Student: The target is a peptidase C1A papain C-terminal domain-containing protein from Bilateria, possibly a single domain of it: MAITFFSPLFCLSKNGTCRYNPKNSAATVTGFVNVQSSEDALMKAVATVGPISVGIDTKHKSFQFYKEGMYYEPDCSSTVLDHAVLVVGYGEESDGRKYWLVKNSWGRDWGMNGYIKMAKDRNNNCGIASDASYPVV

The starting binder is this nanobody: QVQLVESGGGLVQAGDSLRLSCAASGRTDSIFWLGWFRQAPGKERERVASILLEIDRTDYADSVKGRFTISRDNAKRTLYLQMNTLKPEDTAVYYCAARSEDLLWYWGQGTQVTVSS

Here is the predicted structure of the unmutated complex.
Amino acid sequence: MAITFFSPLFCLSKNGTCRYNPKNSAATVTGFVNVQSSEDALMKAVATVGPISVGIDTKHKSFQFYKEGMYYEPDCSSTVLDHAVLVVGYGEESDGRKYWLVKNSWGRDWGMNGYIKMAKDRNNNCGIASDASYPVV
Amino acid sequence: QVQLVESGGGLVQAGDSLRLSCAASGRTDSIFWLGWFRQAPGKERERVASILLEIDRTDYADSVKGRFTISRDNAKRTLYLQMNTLKPEDTAVYYCAARSEDLLWYWGQGTQVTVSS
Repeated sequence: MAITFFSPLFCLSKNGTCRYNPKNSAATVTGFVNVQSSEDALMKAVATVGPISVGIDTKHKSFQFYKEGMYYEPDCSSTVLDHAVLVVGYGEESDGRKYWLVKNSWGRDWGMNGYIKMAKDRNNNCGIASDASYPVV
Repeated sequence: QVQLVESGGGLVQAGDSLRLSCAASGRTDSIFWLGWFRQAPGKERERVASILLEIDRTDYADSVKGRFTISRDNAKRTLYLQMNTLKPEDTAVYYCAARSEDLLWYWGQGTQVTVSS
């Protein structure tokens, strides 16, 4: 089991909201691109860029105690976001349910080795497409 | 603290194969994602292939599926892109990239691939 260490650029705050700080960059960063607030735009960004930083609503116990499977939270906010994570891919289960593959920062004991499948194309659940960005070199 | 160096580019004919290499050095223990990107003149940089290291998941751009294969050699700290059945539209500068747990991007210098018809 790997011990999770905090990074200045993979921030953990008391409310889970964090932004990339270019002053701590080991590589040159000239700015950020904001992805349009839609799941289609997020899908295109993930496919063309790779991992995309997003904000989500993690205030619900369903997220905090997530272990495996498809995550959908009907009470999730699409506008009040409290935690930054990485969308690293997307896919579709054999039954047709679509998902975002998300890397969390809560260690490998949480979820599926630190990952979660979050519902995709179900009305921007938990605000996954509301505040997406990636750095530009 | 991660350095990436590409090699293996060149001029080839349509239908040929080419293998790109990307040597990684420095603090490579925090890298969770490796990828190949390409940028043709006047076009935006696009992801070609990637590996999500923790679960060994590979992803490919639709334009290269079945022709390109991403792989790695952990002992040599080297990422590869095997490019088969090359087409003129594959002409581009190819970049190796990494993402680490610190959320930083690390990029190589790029290597030119030119596919003549």

Where do they meet?

Tutor: On a largely hydrophobic target surface that includes V49, P51, L86, V88, L101 and Y115, with positively charged K103 and R108 alongside. All three CDR loops of the nanobody take part, as does some framework. Numbering is sequential along each chain, with no antibody scheme applied. Every structure and outcome we discuss is a computed prediction rather than a measurement.

Student: In CDR2, binder L52 rests against target V88 and Y115. What does L52F do?

Tutor: Predicted affinity is much lower than for the starting design, the current lead. The variant cannot be placed reliably, so its contacts are unknown, but a rigid ring may be too bulky here.

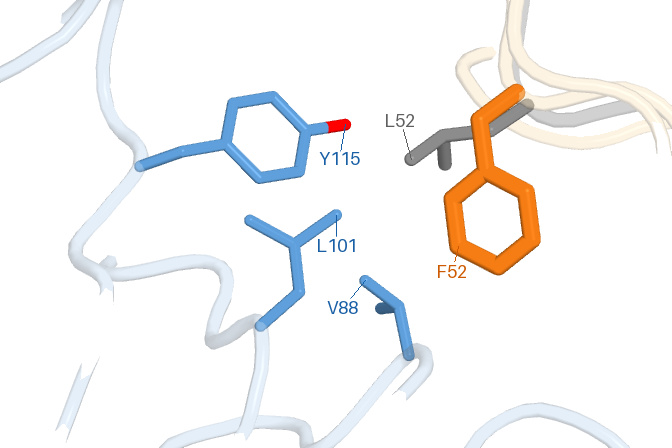
Binder substitution L52F, with the old side chain in gray, the new one in orange, and target V88, L101 and Y115 in blue. Here and below, any dashes link polar atoms that lie close in one sampled model; the text goes by what most predictions agree on, which may be fewer bonds.

Student: Binder R57 hydrogen-bonds to the backbone of target Y90 and touches target L101. How about R57K?

Tutor: It lowers predicted affinity, and the binding arrangement becomes uncertain. Lysine keeps the positive charge, so charge alone seems insufficient. Arginine's broad, flat end may matter.

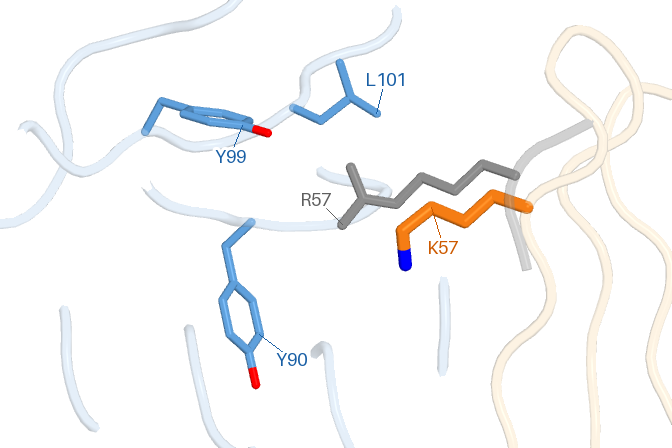
Binder substitution R57K with target Y90, Y99 and L101.

Student: In CDR3, binder E101 forms a salt bridge with target K103. What happens with E101Y?

Tutor: This variant has lower predicted affinity than the lead. There is no dependable structure to inspect, though a neutral tyrosine cannot make that salt bridge.

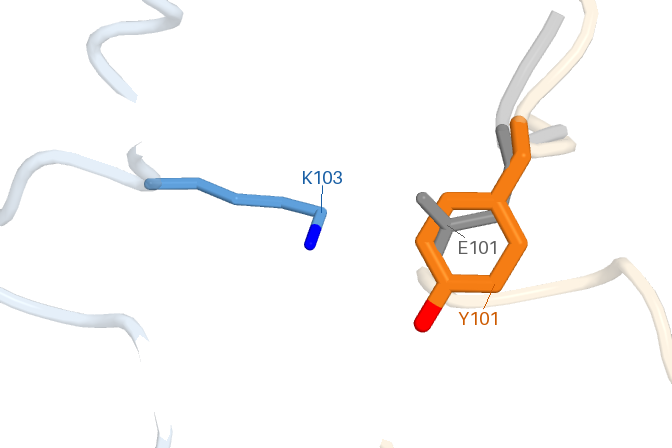
Binder substitution E101Y with target K103.

Student: Binder L104 lies against target Y20. What about L104F?

Tutor: Predicted affinity is about the same, so the lead stays. The binder shifts, and the phenylalanine meets target S25 instead, perhaps trading one modest contact for another.

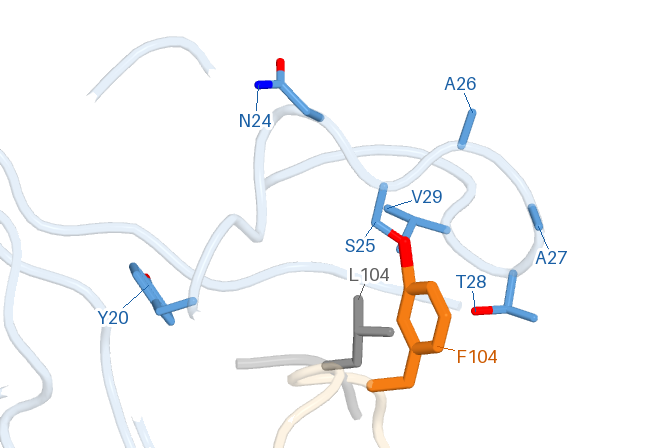
Binder substitution L104F with target Y20 and the stretch from N24 to V29.

Student: And L104E, putting a charge in place of that contact with target Y20?

Tutor: Again, predicted affinity hardly changes. The binder moves, the glutamate only grazes target N21, and binder R99 loses its packing against target P51. With both a ring and an acid tolerated, position 104 probably contributes little.

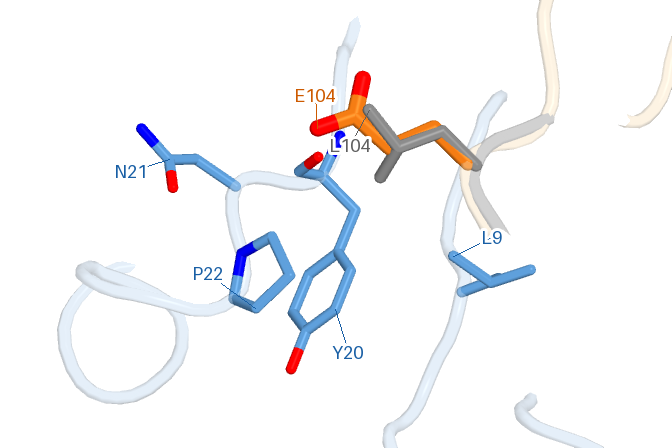
Binder substitution L104E, with the old binder laid onto the new pose, and target L9, Y20, N21 and P22.

Student: Back at binder L52, beside target V88 and Y115, how does L52S fare?

Tutor: Far lower in predicted affinity. No trustworthy pose emerges, but a small polar serine would probably leave the hydrophobic surface under leucine poorly covered.

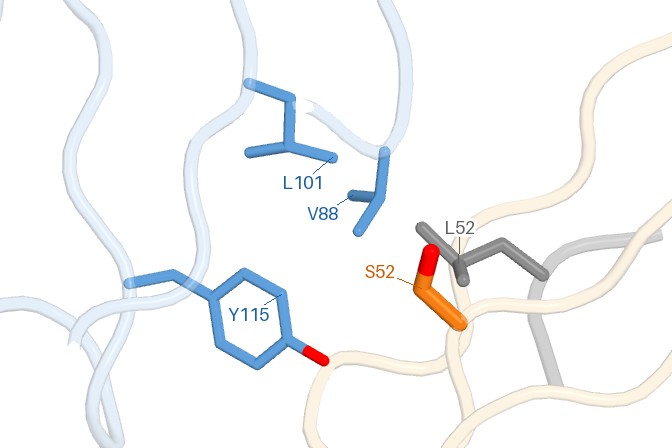
Binder substitution L52S with target V88, L101 and Y115.

Student: What if E101I replaces the binder glutamate that pairs with target K103?

Tutor: Predicted affinity falls, and the complex is not modelled with confidence. Isoleucine offers hydrophobic surface, which apparently does not make up for the charge pair.

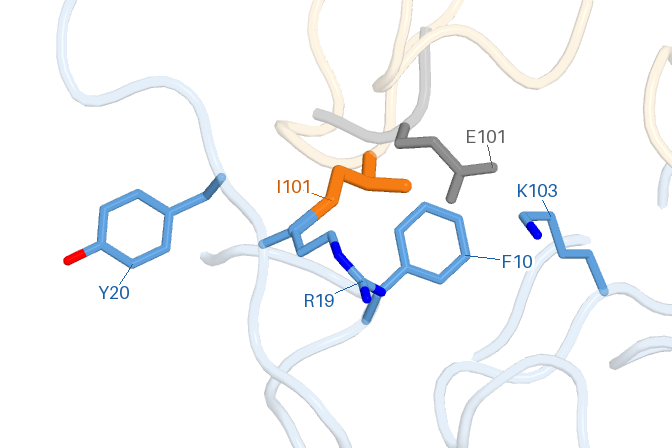
Binder substitution E101I with target F10, R19, Y20 and K103.

Student: L52M changes the binder leucine on target V88 and Y115 to methionine. What follows?

Tutor: Predicted affinity is lower, though the drop is smaller than with phenylalanine or serine. The placement is again unreliable. Flexible, hydrophobic methionine may partly imitate leucine while lacking its compact, branched shape.

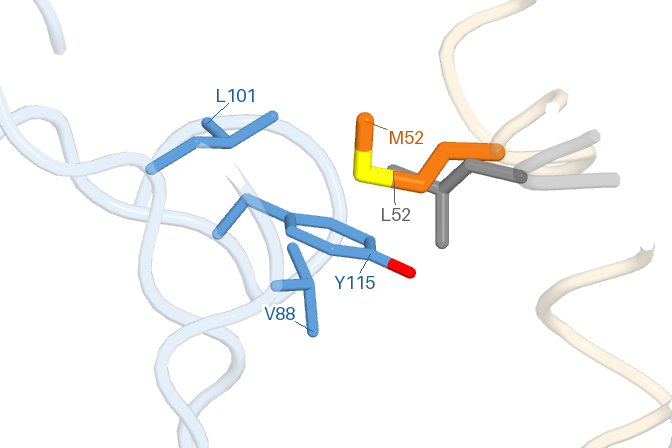
Binder substitution L52M with target V88, L101 and Y115.

Student: Binder L103 contacts target F10 and L86. What does L103M give?

Tutor: Essentially unchanged predicted affinity, so it is not kept. In a shifted pose, methionine touches target L86 but no longer F10, suggesting that the F10 contact is dispensable.

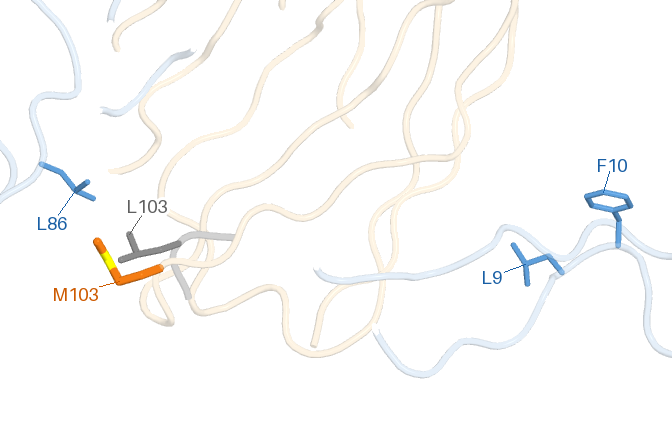
Binder substitution L103M with target L9, F10 and L86.

Student: How about E101L, at the binder's salt bridge to target K103?

Tutor: The result is lower predicted affinity, with no clear binding geometry. Tyrosine, isoleucine and leucine differ in shape but all remove the negative charge, making the lost salt bridge the likeliest common cause.

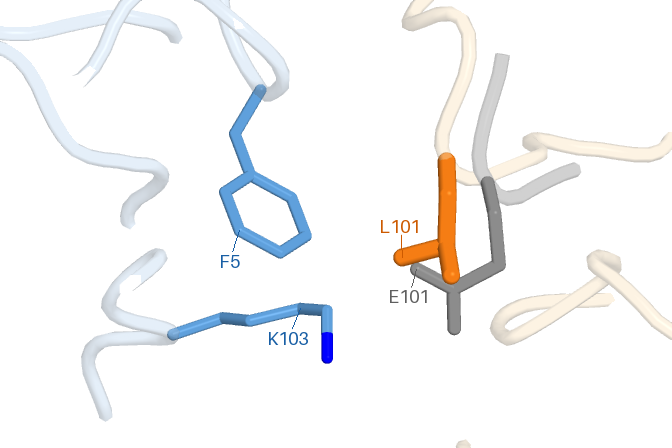
Binder substitution E101L with target F5 and K103.

Student: In CDR1, binder W33 sits against target P51. What does W33Y do?

Tutor: Predicted affinity is much higher, and this variant becomes the current lead. Tyrosine still rests on target P51, as aromatic rings often do on proline. The pose shifts, and binder I55 now reaches target Y115. The smaller ring may let the binder settle more favorably, although the contacts alone do not fully explain so large a gain.

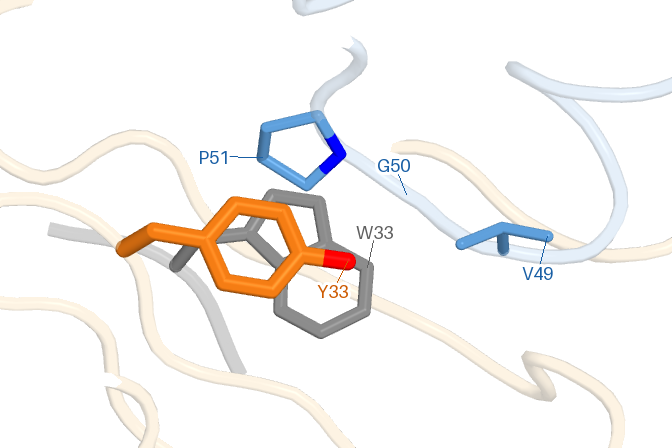
Binder substitution W33Y with target V49, G50 and P51.

Student: In that lead, binder E54 forms salt bridges with target K103 and R108, lies against R108 and Y115, and hydrogen-bonds to Y115. What about E54D?

Tutor: Predicted affinity stays level, and the lead keeps E54. Aspartate makes all the same contacts, so this site seems to accept a shorter side chain that retains the carboxylate.

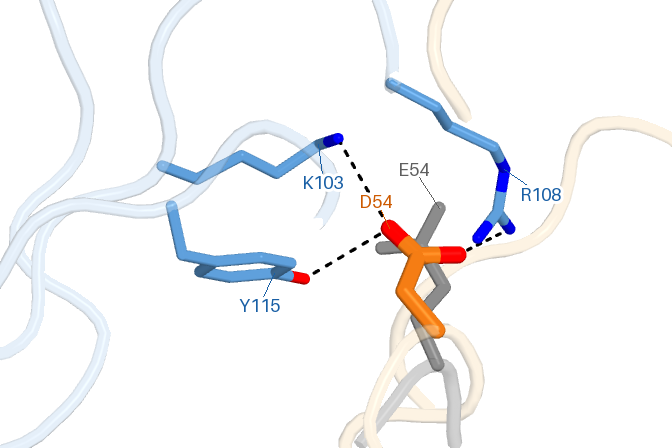
Binder substitution E54D with target K103, R108 and Y115.

Student: Next door, binder I55 touches target Y115. How does I55E compare?

Tutor: Its predicted affinity is much lower than the lead's, and no reliable pose is found. Despite the target's positive charges in this region, position 55 probably faces hydrophobic surface, where burying a carboxylate would be costly.

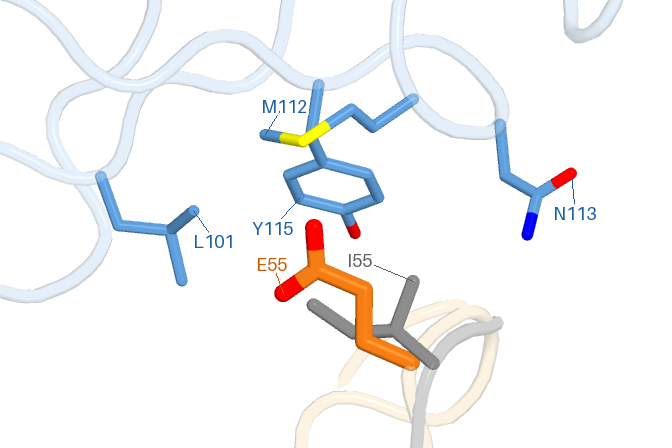
Binder substitution I55E, with the variant laid onto the earlier design's pose, and target L101, M112, N113 and Y115.

Student: In the current lead, binder R57 hydrogen-bonds to target Y99 and the backbone of Y90, and touches target L101. What happens with R57W?

Tutor: Predicted affinity rises, so R57W joins W33Y in the lead. Tryptophan gives up those hydrogen bonds but stays against target L101, which binder L52 and I55 now contact too. A more complete hydrophobic cluster may outweigh the lost bonds. A preference for a broad, flat side chain would also fit the lysine result.

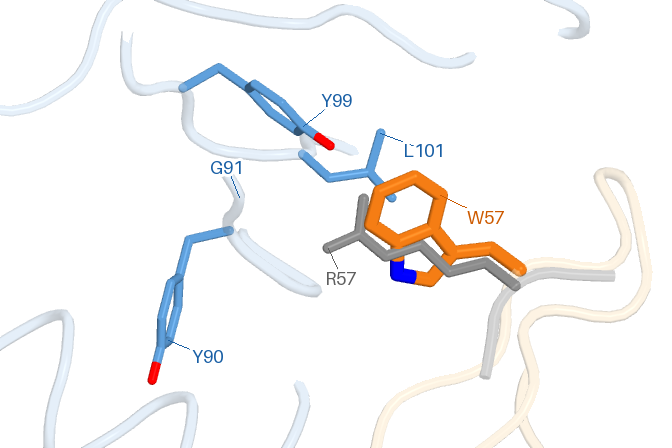
Binder substitution R57W with target Y90, G91, Y99 and L101.

Student: In CDR1, binder F32 lies against target L86 and K103. What about F32W?

Tutor: It gives higher predicted affinity and is carried forward. Tryptophan keeps both contacts and also reaches target P51 and V88. Its larger ring system probably covers more of the hydrophobic surface.

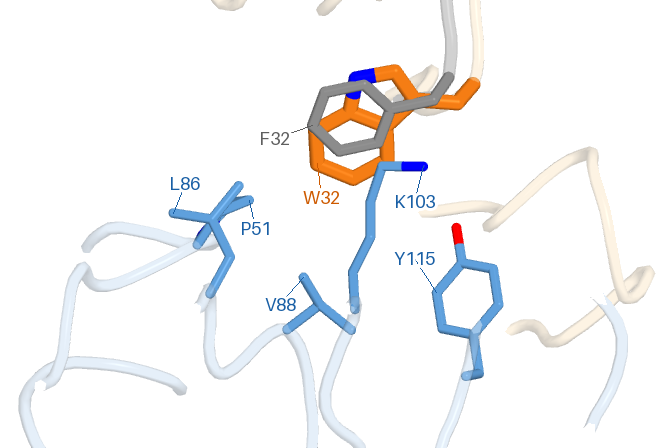
Binder substitution F32W with target P51, L86, V88, K103 and Y115.

Student: Which design comes out best overall?

Tutor: F32W+W33Y+R57W, whose predicted affinity is much higher than the starting design's and whose interface is modelled with confidence: QVQLVESGGGLVQAGDSLRLSCAASGRTDSIWYLGWFRQAPGKERERVASILLEIDWTDYADSVKGRFTISRDNAKRTLYLQMNTLKPEDTAVYYCAARSEDLLWYWGQGTQVTVSS

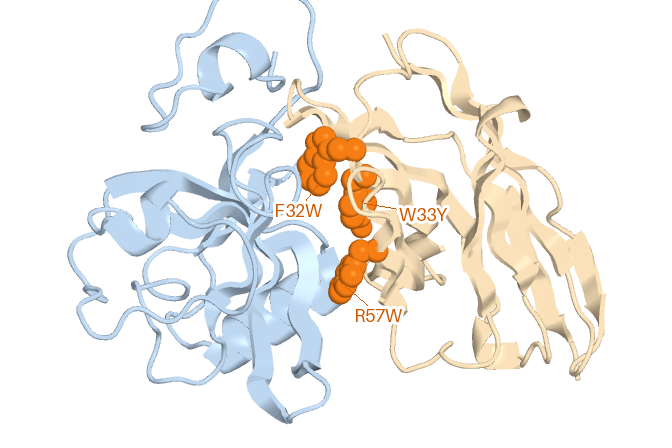
The whole final complex, with the target in pale blue, the binder in pale orange, and binder W32, Y33 and W57 as orange spheres.

Student: So what does this target want from a binder?

Tutor: The predictions favor well-fitted hydrophobic side chains, with acids facing the target's positive charges. In CDR1, that means a large aromatic at 32, spanning target P51, L86, V88 and K103, and tyrosine rather than tryptophan at 33, on target P51. In CDR2, they favor leucine at 52, a hydrophobic residue such as isoleucine at 55, and tryptophan at 57, all gathered around target L101.

For the charge pairs, they favor glutamate at binder position 101, opposite target K103, and accept either glutamate or aspartate at 54, opposite target K103 and R108. Binder positions 103 and 104 look more forgiving. The changes they disfavor are a bulkier, smaller or unbranched replacement for leucine at 52, a negative charge at 55, lysine at 57, and loss of the acid at 101.